Student: The target is a DUF2383 domain-containing protein from Gammaproteobacteria, with this sequence: MGYSGWTQSTQLSAAEARLLHGAYTVCVSAEQFFCRATQQVASSNLRYKFIQLATLHREAAQRLPGTGAQPTKVIDVNNELAAVQFWYLHQTATLPEQALQQPALTELSGLLQQQLRVLRRLTATLRSKPARVALAQLVAELQISNDQLQPLLKELPVTRQ

The starting design is an 81-residue minibinder: DEPESAMEMVQAAARMVKRSPALKALEVMRDQLPDLIEVLREKAENSDSEERARAYEEAIKKAEDTFNEAERAVLEKRRRQ

In silico complex, binder last:
Amino acid sequence: MGYSGWTQSTQLSAAEARLLHGAYTVCVSAEQFFCRATQQVASSNLRYKFIQLATLHREAAQRLPGTGAQPTKVIDVNNELAAVQFWYLHQTATLPEQALQQPALTELSGLLQQQLRVLRRLTATLRSKPARVALAQLVAELQISNDQLQPLLKELPVTRQ
Amino acid sequence: DEPESAMEMVQAAARMVKRSPALKALEVMRDQLPDLIEVLREKAENSDSEERARAYEEAIKKAEDTFNEAERAVLEKRRRQ
């Protein structure tokens, strides 16, 4: 034990620590995906948005507490966090061999909405104030980026004429 | 809701395995599925109704099939590389 800001008024339960570790790993996985995906999209607007999404996830991971004390094995997995992480991990591993295409971009739109939903639920239910503040900041940034991303994704099939 | 969410996640994983993904993508899926199956088994055991337990067991069976498919695909891709 040795951290001060997290132990005095906002101790994490084991269950909360596991959920926050899940959020942390989602952020790490998302940052890796968006960094890699930047090289796969032709649209400069979409590429810039992917850079922003990579950055906000990297910064969120730096703010999330308790990562050094987390269990190395996920025993109480939140299904929605796991689904989000699986998607990011799989797509990152796929990108060197398969370009990011419209079906994956459509999946990404739904994935970000699912990610926002589960993070909001965590923010509302966690007792740790520093954890709630960190997640609330991520939720706010991700919501803004997702709102800006949606019209860019809808414009992709503009050449269907 | 929760058992249905688990089945949706497993079905998404199955679709990812069925695509012709990179070896590393298949290895990621294979490595993650045992932990997921363990969690789903605990959820099935702790269910407060027979319907919930059965729904989780269906998701478990699908996840086990997906793991076996991923393991087979990994071995096949390694043989070609």
């Amino acid at each position: 034990m040795g951290y001060s800001g997290w132990t005095q008024s906002t101790q994490l339960s084991a269950a909360e620590a596991r959920l926050l570790h899940g959020a942390y790993t989602v952020c790490v996985s998302a940052e890796q995906f968006f960094c890699r995906a930047t090289q796969q999209v032709a649209s400069s607007n979409l590429r810039y948005k992917f850079i922003q999404l990579a950055t906000l996830h990297r910064e969120a991971a730096q703010r999330l507490p308790g990562t050094g004390a987390q269990p190395t094995k996920v025993i109480d997995v939140n299904n929605e966090l796991a689904a989000v992480q699986f998607w990011y991990l799989h797509q990152t591993a796929t990108l060197p061999e398969q370009a990011l295409q419209q079906p994956a971009l459509t999946e990404l739109s739904g994935l970000l909405q699912q990610q926002l939903r589960v993070l909001r639920r965590l923010t509302a239910t966690l007792r740790s104030k520093p954890a709630r503040v960190a997640l609330a900041q991520l939720v706010a940034e991700l919501q803004i980026s997702n709102d800006q991303l949606q019209p860019l994704l809808k414009e992709l099939p503009v050449t269907r004429q | 809701d929760e058992p249905e969410s688990a089945m949706e996640m497993v079905q998404a994983a199955a679709r990812m395995v069925k695509r012709s993904p990179a070896l590393k993508a298949l290895e990621v899926m294979r490595d993650q599925l045992p932990d997921l199956i363990e969690v789903l088994r605990e959820k099935a055991e702790n269910s407060d109704s027979e319907e919930r337990a059965r729904a989780y067991e269906e998701a478990i069976k699908k996840a086990e099939d997906t793991f076996n498919e991923a393991e087979r695909a990994v071995l096949e891709k390694r043989r070609r590389q």

Where do they meet?

Tutor: The site is mostly helical, including the target's Asn79, Ala82, Ala83, Phe86, Trp87, Leu89, His90, Ala93 and Glu107, with a loop bearing Lys73, Val74 and Asp76. From the binder's first helix, Met9 and Met16 lie against it, and Arg19 forms a salt bridge with the target's Glu107. From the second, Ala25, Val28, Met29, Gln32 and Leu36 make contact. All structures and binding effects here are model predictions, and experiments might show something different.

Student: Taking this design as the template, what does Ser5Glu/Ala22Leu/Met29Phe do?

Tutor: It is predicted to diminish binding. In the template, Ser5 grazes the target's Asn79 and Glu80, Ala22 touches its Glu97, and Met29 rests on its His90. The variant has no reliable pose. Glutamate might repel Glu80, or the bulkier residues might fit poorly, but these effects cannot be separated.

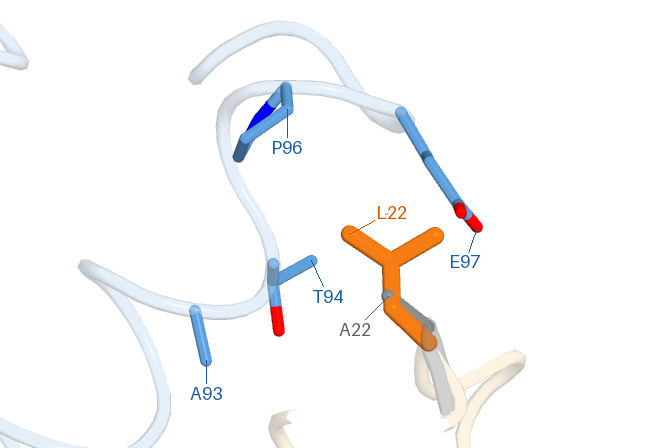
Ala22Leu overlaid on the template's pose near the target's Ala93, Thr94 and Glu97, with the old side chain gray, the new one orange and target residues blue. Dashes in these pictures mark polar contacts in a single prediction; some don't hold up in repeat predictions, and the text doesn't count them.

Student: What about Val28Trp/Gln32Phe/Val39Leu?

Tutor: That is a predicted loss. Val28 lies against the target's Leu89 and Gln32 against its Phe86, while Val39 has no lasting contact. Two neighboring aromatic rings may be too much bulk, though the variant's placement is too uncertain to tell.

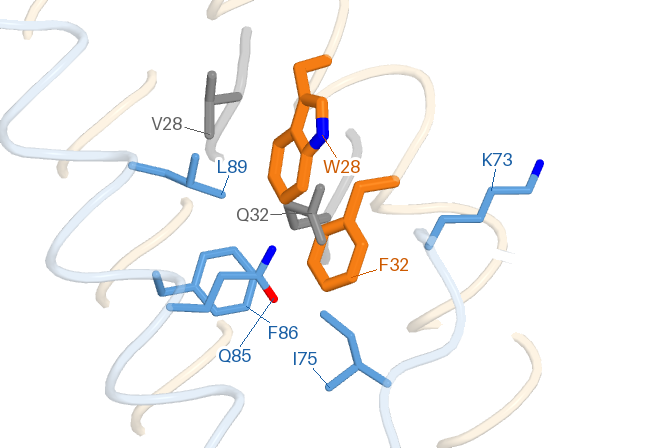
Gln32Phe and Val28Trp beside the target's Gln85, Phe86 and Leu89.

Student: And Glu2Trp/Arg19Tyr/Ala22Lys/Ala25Val?

Tutor: The set is predicted to be damaging, and its pose is unresolved. Tyrosine cannot keep Arg19's salt bridge to the target's Glu107, which is one possible cost. The other mutations enlarge residues beside the target's Asn79, Glu97 and Ala93.

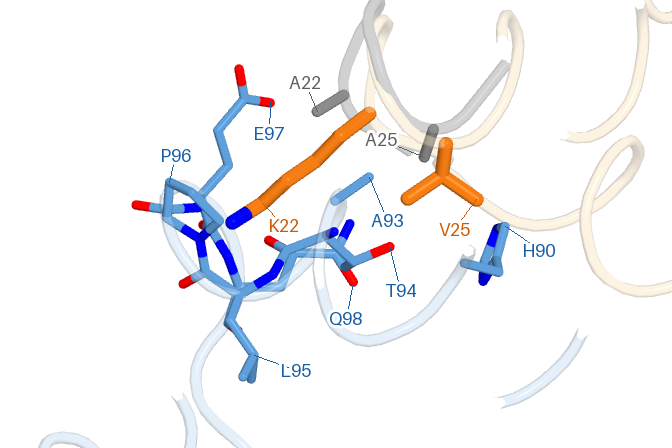
Ala25Val and Ala22Lys overlaid on the template's pose near the target's His90, Ala93 and Glu97.

Student: What happens with Ala22Asn alone?

Tutor: It brings a large predicted gain and becomes the template. In the loop between the binder's first two helices, alanine simply touches the target's Glu97. Asparagine keeps that contact and adds hydrogen bonds to Glu97 and the backbone of Ala93. A short amide plausibly suits this polar edge, even though the binder's Met9 loses touch with Ala82.

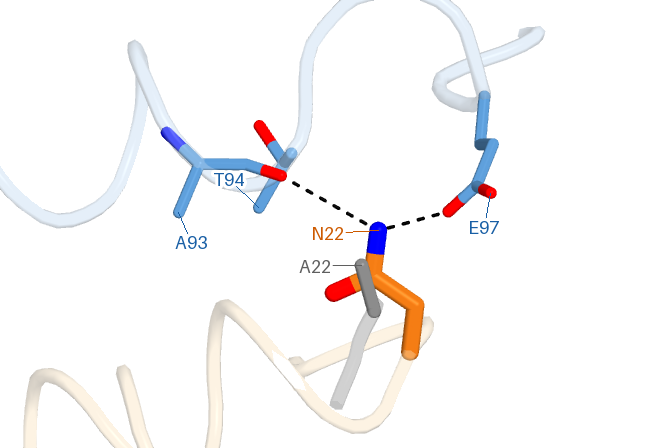
Ala22Asn with the target's Ala93, Thr94 and Glu97.

Student: How does Met16Phe fare?

Tutor: It is predicted to diminish binding sharply. Met16, in the first helix, nestles against the target's Phe86, Trp87 and His90, and has a backbone hydrogen bond with His90. With phenylalanine, no dependable pose emerges. Perhaps a rigid ring cannot settle as flexible methionine does in this template.

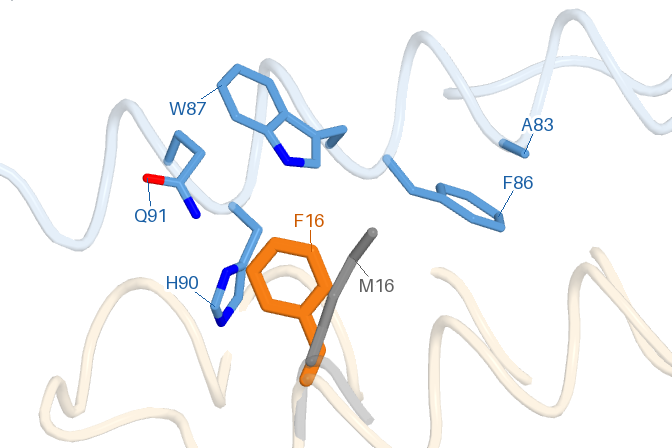
Met16Phe overlaid on the template's pose among the target's Phe86, Trp87 and His90.

Student: What does the step Ala13Val/Val17Met/Lys24Asn/Gln32Trp give?

Tutor: It is predicted to be advantageous, and all four mutations carry forward. Val13 and Met17 both meet the target's Phe86, which their predecessors hardly reach, and Asn24 stays against Ala93. Trp32 gives up glutamine's hydrogen bond to the Val74 backbone, keeps contact with Val74 and Phe86, and adds Ala82 and a hydrogen bond to Gln85.

Elsewhere, the binder's Met9, Ser20 and Pro21 lose contacts with Phe86, His90 and Thr94, respectively. Fuller nonpolar coverage of Phe86 may outweigh that, but no single mutation can take the credit.

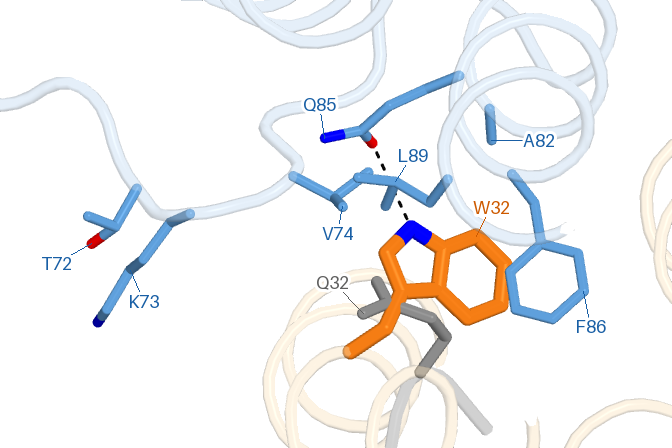
Gln32Trp among the target's Val74, Ala82, Gln85 and Phe86.

Student: What about Glu42Leu, in the second helix?

Tutor: The result is a large predicted loss. Neither residue makes steady contact with the target. The binder's Glu2 gains a backbone hydrogen bond with Asn79, while its Met17 leaves Phe86 and its Asp35 leaves Lys73. The effect seems indirect, and the contacts don't explain its size.

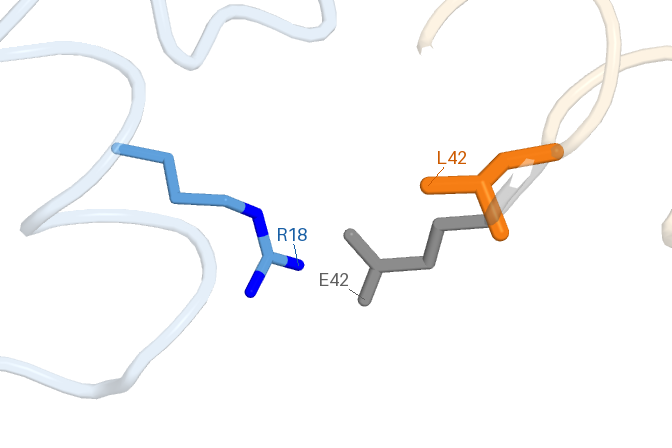
Glu42Leu shown with the target's Arg18.

Student: And Asn22Ser/Asp35Glu/Glu42Tyr/Lys43Ile?

Tutor: Together they are predicted to be very damaging. In this template, Asn22 touches the target's Thr94, Asp35 lies against Lys73 and Val74, and Lys43 brushes Asp76 and Asn79. The variant cannot be placed reliably. It removes Glu42 again, but any of the four could contribute.

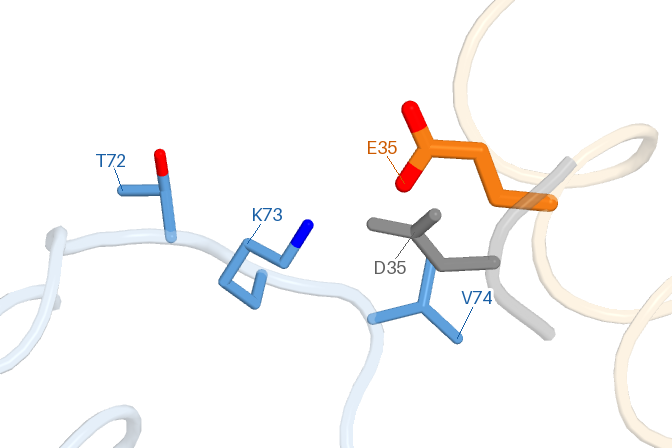
Asp35Glu beside the target's Thr72, Lys73 and Val74.

Student: What does Ala25Phe do?

Tutor: It is predicted to diminish binding greatly. Ala25, early in the second helix, only skims the target's His90, Ala93 and Thr94, and the variant has no settled pose. I infer that there is room for a methyl group but not a ring: light contact need not mean an empty pocket.

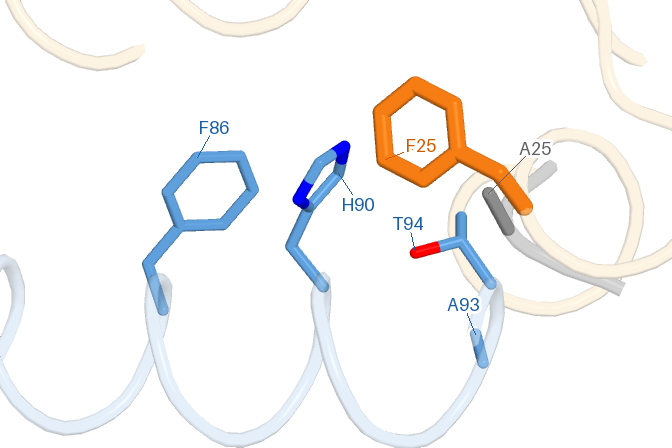
Ala25Phe near the target's His90, Ala93 and Thr94.

Student: How about Ala6Ser?

Tutor: That is predicted to boost binding, and it joins the template. Alanine, near the start of the first helix, scarcely reaches the target's Asn79, whereas serine hydrogen-bonds to it. The hydroxyl probably helps by giving that amide a partner with little added bulk. The binder's Val28 also gains contact with Phe86.

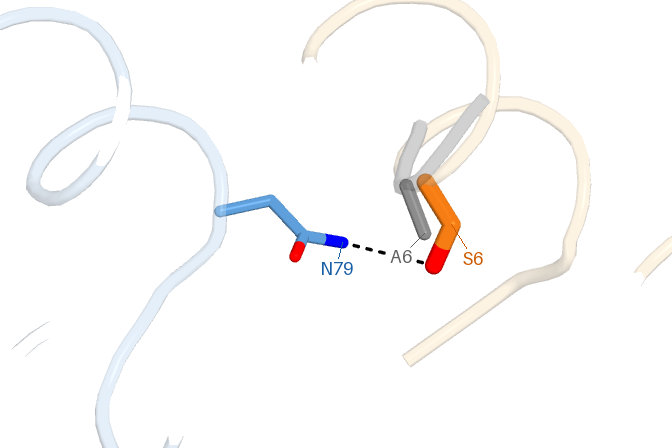
Ala6Ser beside the target's Asn79.

Student: What comes of Ser5Thr/Met16Tyr/Val39Tyr?

Tutor: A large predicted loss. Ser5 hydrogen-bonds to the target's Asn79, but threonine only grazes it. Tyr16 keeps Phe86 and Trp87 yet loses both of methionine's interactions with His90, while Tyr39 touches Ile75 as valine does. The binder's Met17, Asn22 and Asn24 also lose interactions. Weaker holds on Asn79 and His90 could both matter.

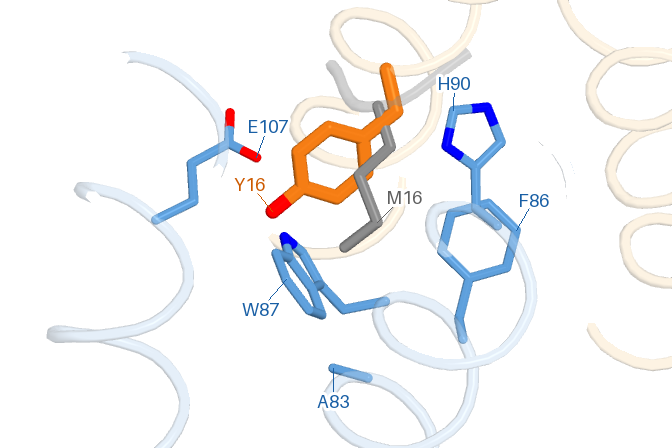
Met16Tyr among the target's Phe86, Trp87, His90 and Glu107.

Student: And Ser6Gln/Met16Ser/Asn24Leu/Lys43Ser?

Tutor: This step is predicted to be severely damaging, leaving no trustworthy pose. It replaces Ser6 and Asn24, which hydrogen-bond to the target's Asn79 and Ala93 backbone, and Lys43, which barely reaches Asn79. Serine at 16 is also probably too small to cover Phe86, Trp87 and His90.

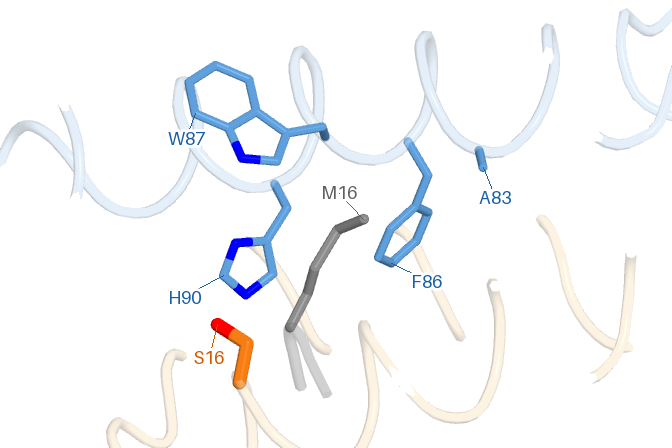
Met16Ser overlaid on the template's pose near the target's Phe86, Trp87 and His90.

Student: What about Trp32Leu?

Tutor: It is predicted to diminish binding substantially. Here Trp32 spans the target's Ile75, Ala82 and Phe86, linking loop and helix. The leucine variant's pose is uncertain. Since this mutation comes alone, it suggests that hydrophobicity is not enough and the broad indole ring matters.

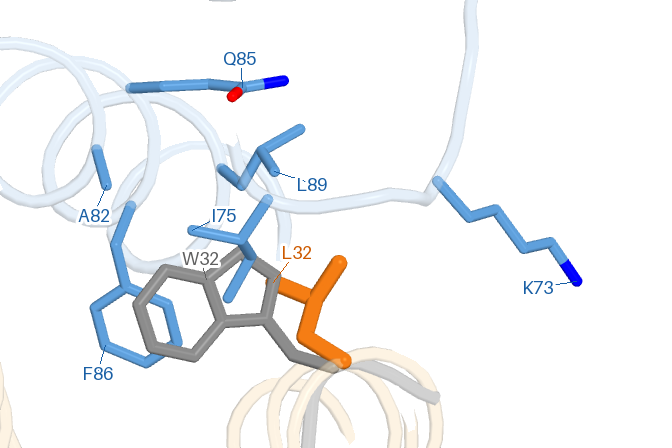
Trp32Leu among the target's Ile75, Ala82 and Phe86.

Student: How does Met9His fare?

Tutor: It gives a large predicted loss. Met9, in the first helix, lies on the target's Asn79 and Ala83, and histidine yields no convincing pose. A stiff, polar ring may be a poor match for a surface that includes alanine's methyl group.

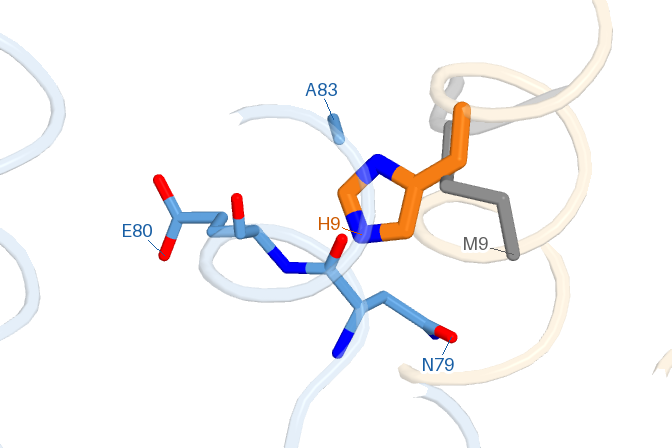
Met9His overlaid on the template's pose near the target's Asn79, Glu80 and Ala83.

Student: What does Met9Leu/Ala12Tyr/Met16Phe do?

Tutor: It is predicted to be advantageous and becomes the template. Leu9 keeps the target's Asn79 and Ala83 and adds Ala82. Tyr12 reaches Ala83, where alanine has no steady contact. Phe16 still meets Phe86, Trp87 and His90, though without the backbone hydrogen bond. The binder's Met29 gains His90, and its Trp32 gains Val74 and a hydrogen bond to the Lys73 backbone, while Met17, Asn22 and Asn24 lose interactions.

Met16Phe alone is a predicted loss in an earlier template, so its effect seems to depend on its neighbors. They may let the ring settle, or their own gains may outweigh its cost.

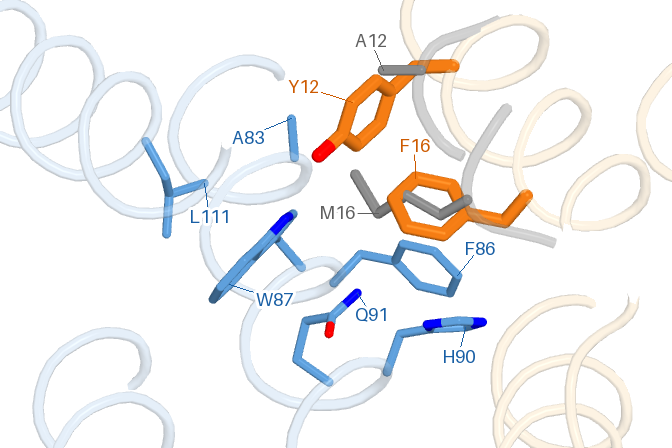
Met16Phe and Ala12Tyr near the target's Ala83, Phe86, Trp87 and His90.

Student: And Glu2Leu/Leu9Lys/Asn24Tyr?

Tutor: The combination is predicted to be strongly damaging, with no dependable placement. Glu2 only brushes the target's Asn79, and Asn24 rests on Ala93. Lysine at 9 would put a charge where leucine covers Ala82 and Ala83, a plausible cause that is not isolated here.

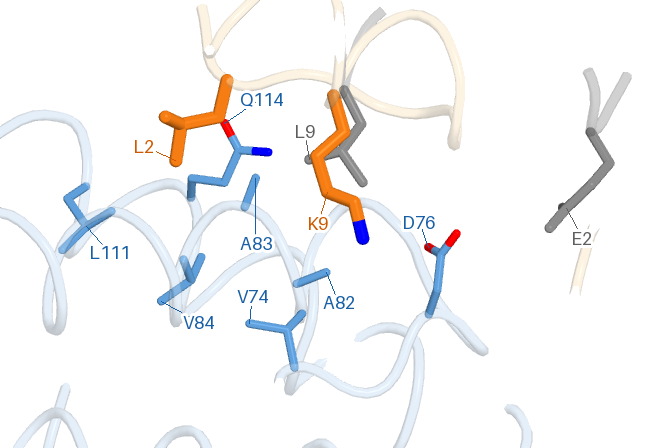
Leu9Lys and Glu2Leu shown with the target's Val74, Asp76, Ala82 and Ala83.

Student: What about Phe16Tyr/Asn24Trp/Leu36Asp?

Tutor: That is a large predicted loss, again without a clear pose. It adds a hydroxyl at the target's aromatic cluster, bulk beside its Ala93, and a charge where Leu36 touches its nonpolar Val74. Each could be unfavorable.

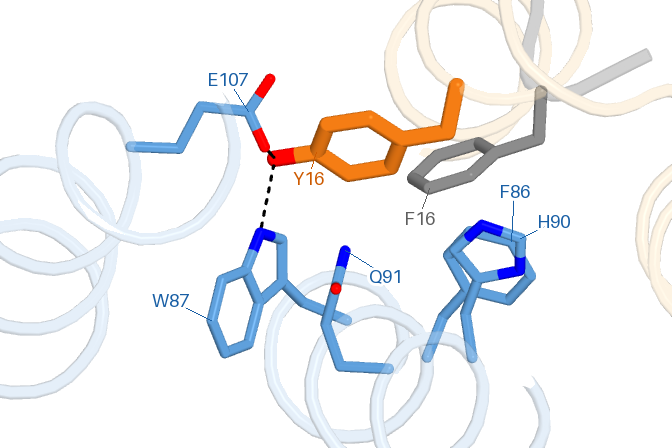
Phe16Tyr near the target's Phe86, Trp87, His90 and Glu107.

Student: Which design comes out best overall?

Tutor: The template that takes in Met9Leu/Ala12Tyr/Met16Phe, which also carries Ala6Ser/Ala13Val/Val17Met/Ala22Asn/Lys24Asn/Gln32Trp. It has a confidently modelled interface and a large predicted gain over the start. Its sequence is: DEPESSMELVQYVARFMKRSPNLNALEVMRDWLPDLIEVLREKAENSDSEERARAYEEAIKKAEDTFNEAERAVLEKRRRQ

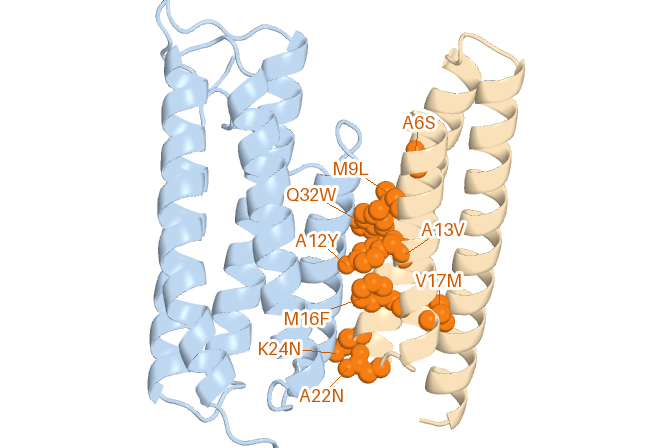
The final complex, with the target pale blue, the binder pale orange and side chains that differ from the start as orange spheres.

Student: So what does this target want from a binder?

Tutor: The predictions favor nonpolar coverage of the target's Phe86, Trp87 and His90, supplied by the binder's Val13, Met29, Trp32 and Phe16, with methionine at 16 preferred in an earlier setting. Position 32 appears to need a broad ring that also reaches the target's loop. Leu9 and Tyr12 cover the target's Ala83, Val28 its Leu89, and Leu36 its Val74.

Around that core, they favor polar partners: Ser5 and Ser6 for the target's Asn79, Arg19 for Glu107, Asp35 for Lys73, and Lys43 for the Asp76 backbone. Asparagine at 22 brings a large predicted gain, although its hydrogen bonds do not persist in the final model.

They disfavor a bulky ring at 25, histidine at 9, and leucine at 32 or 42, even though Glu42 makes no steady contact. On weaker evidence from combined mutations, they also argue against charges at 9 or 36, serine or tyrosine at 16, and large hydrophobic residues at 24.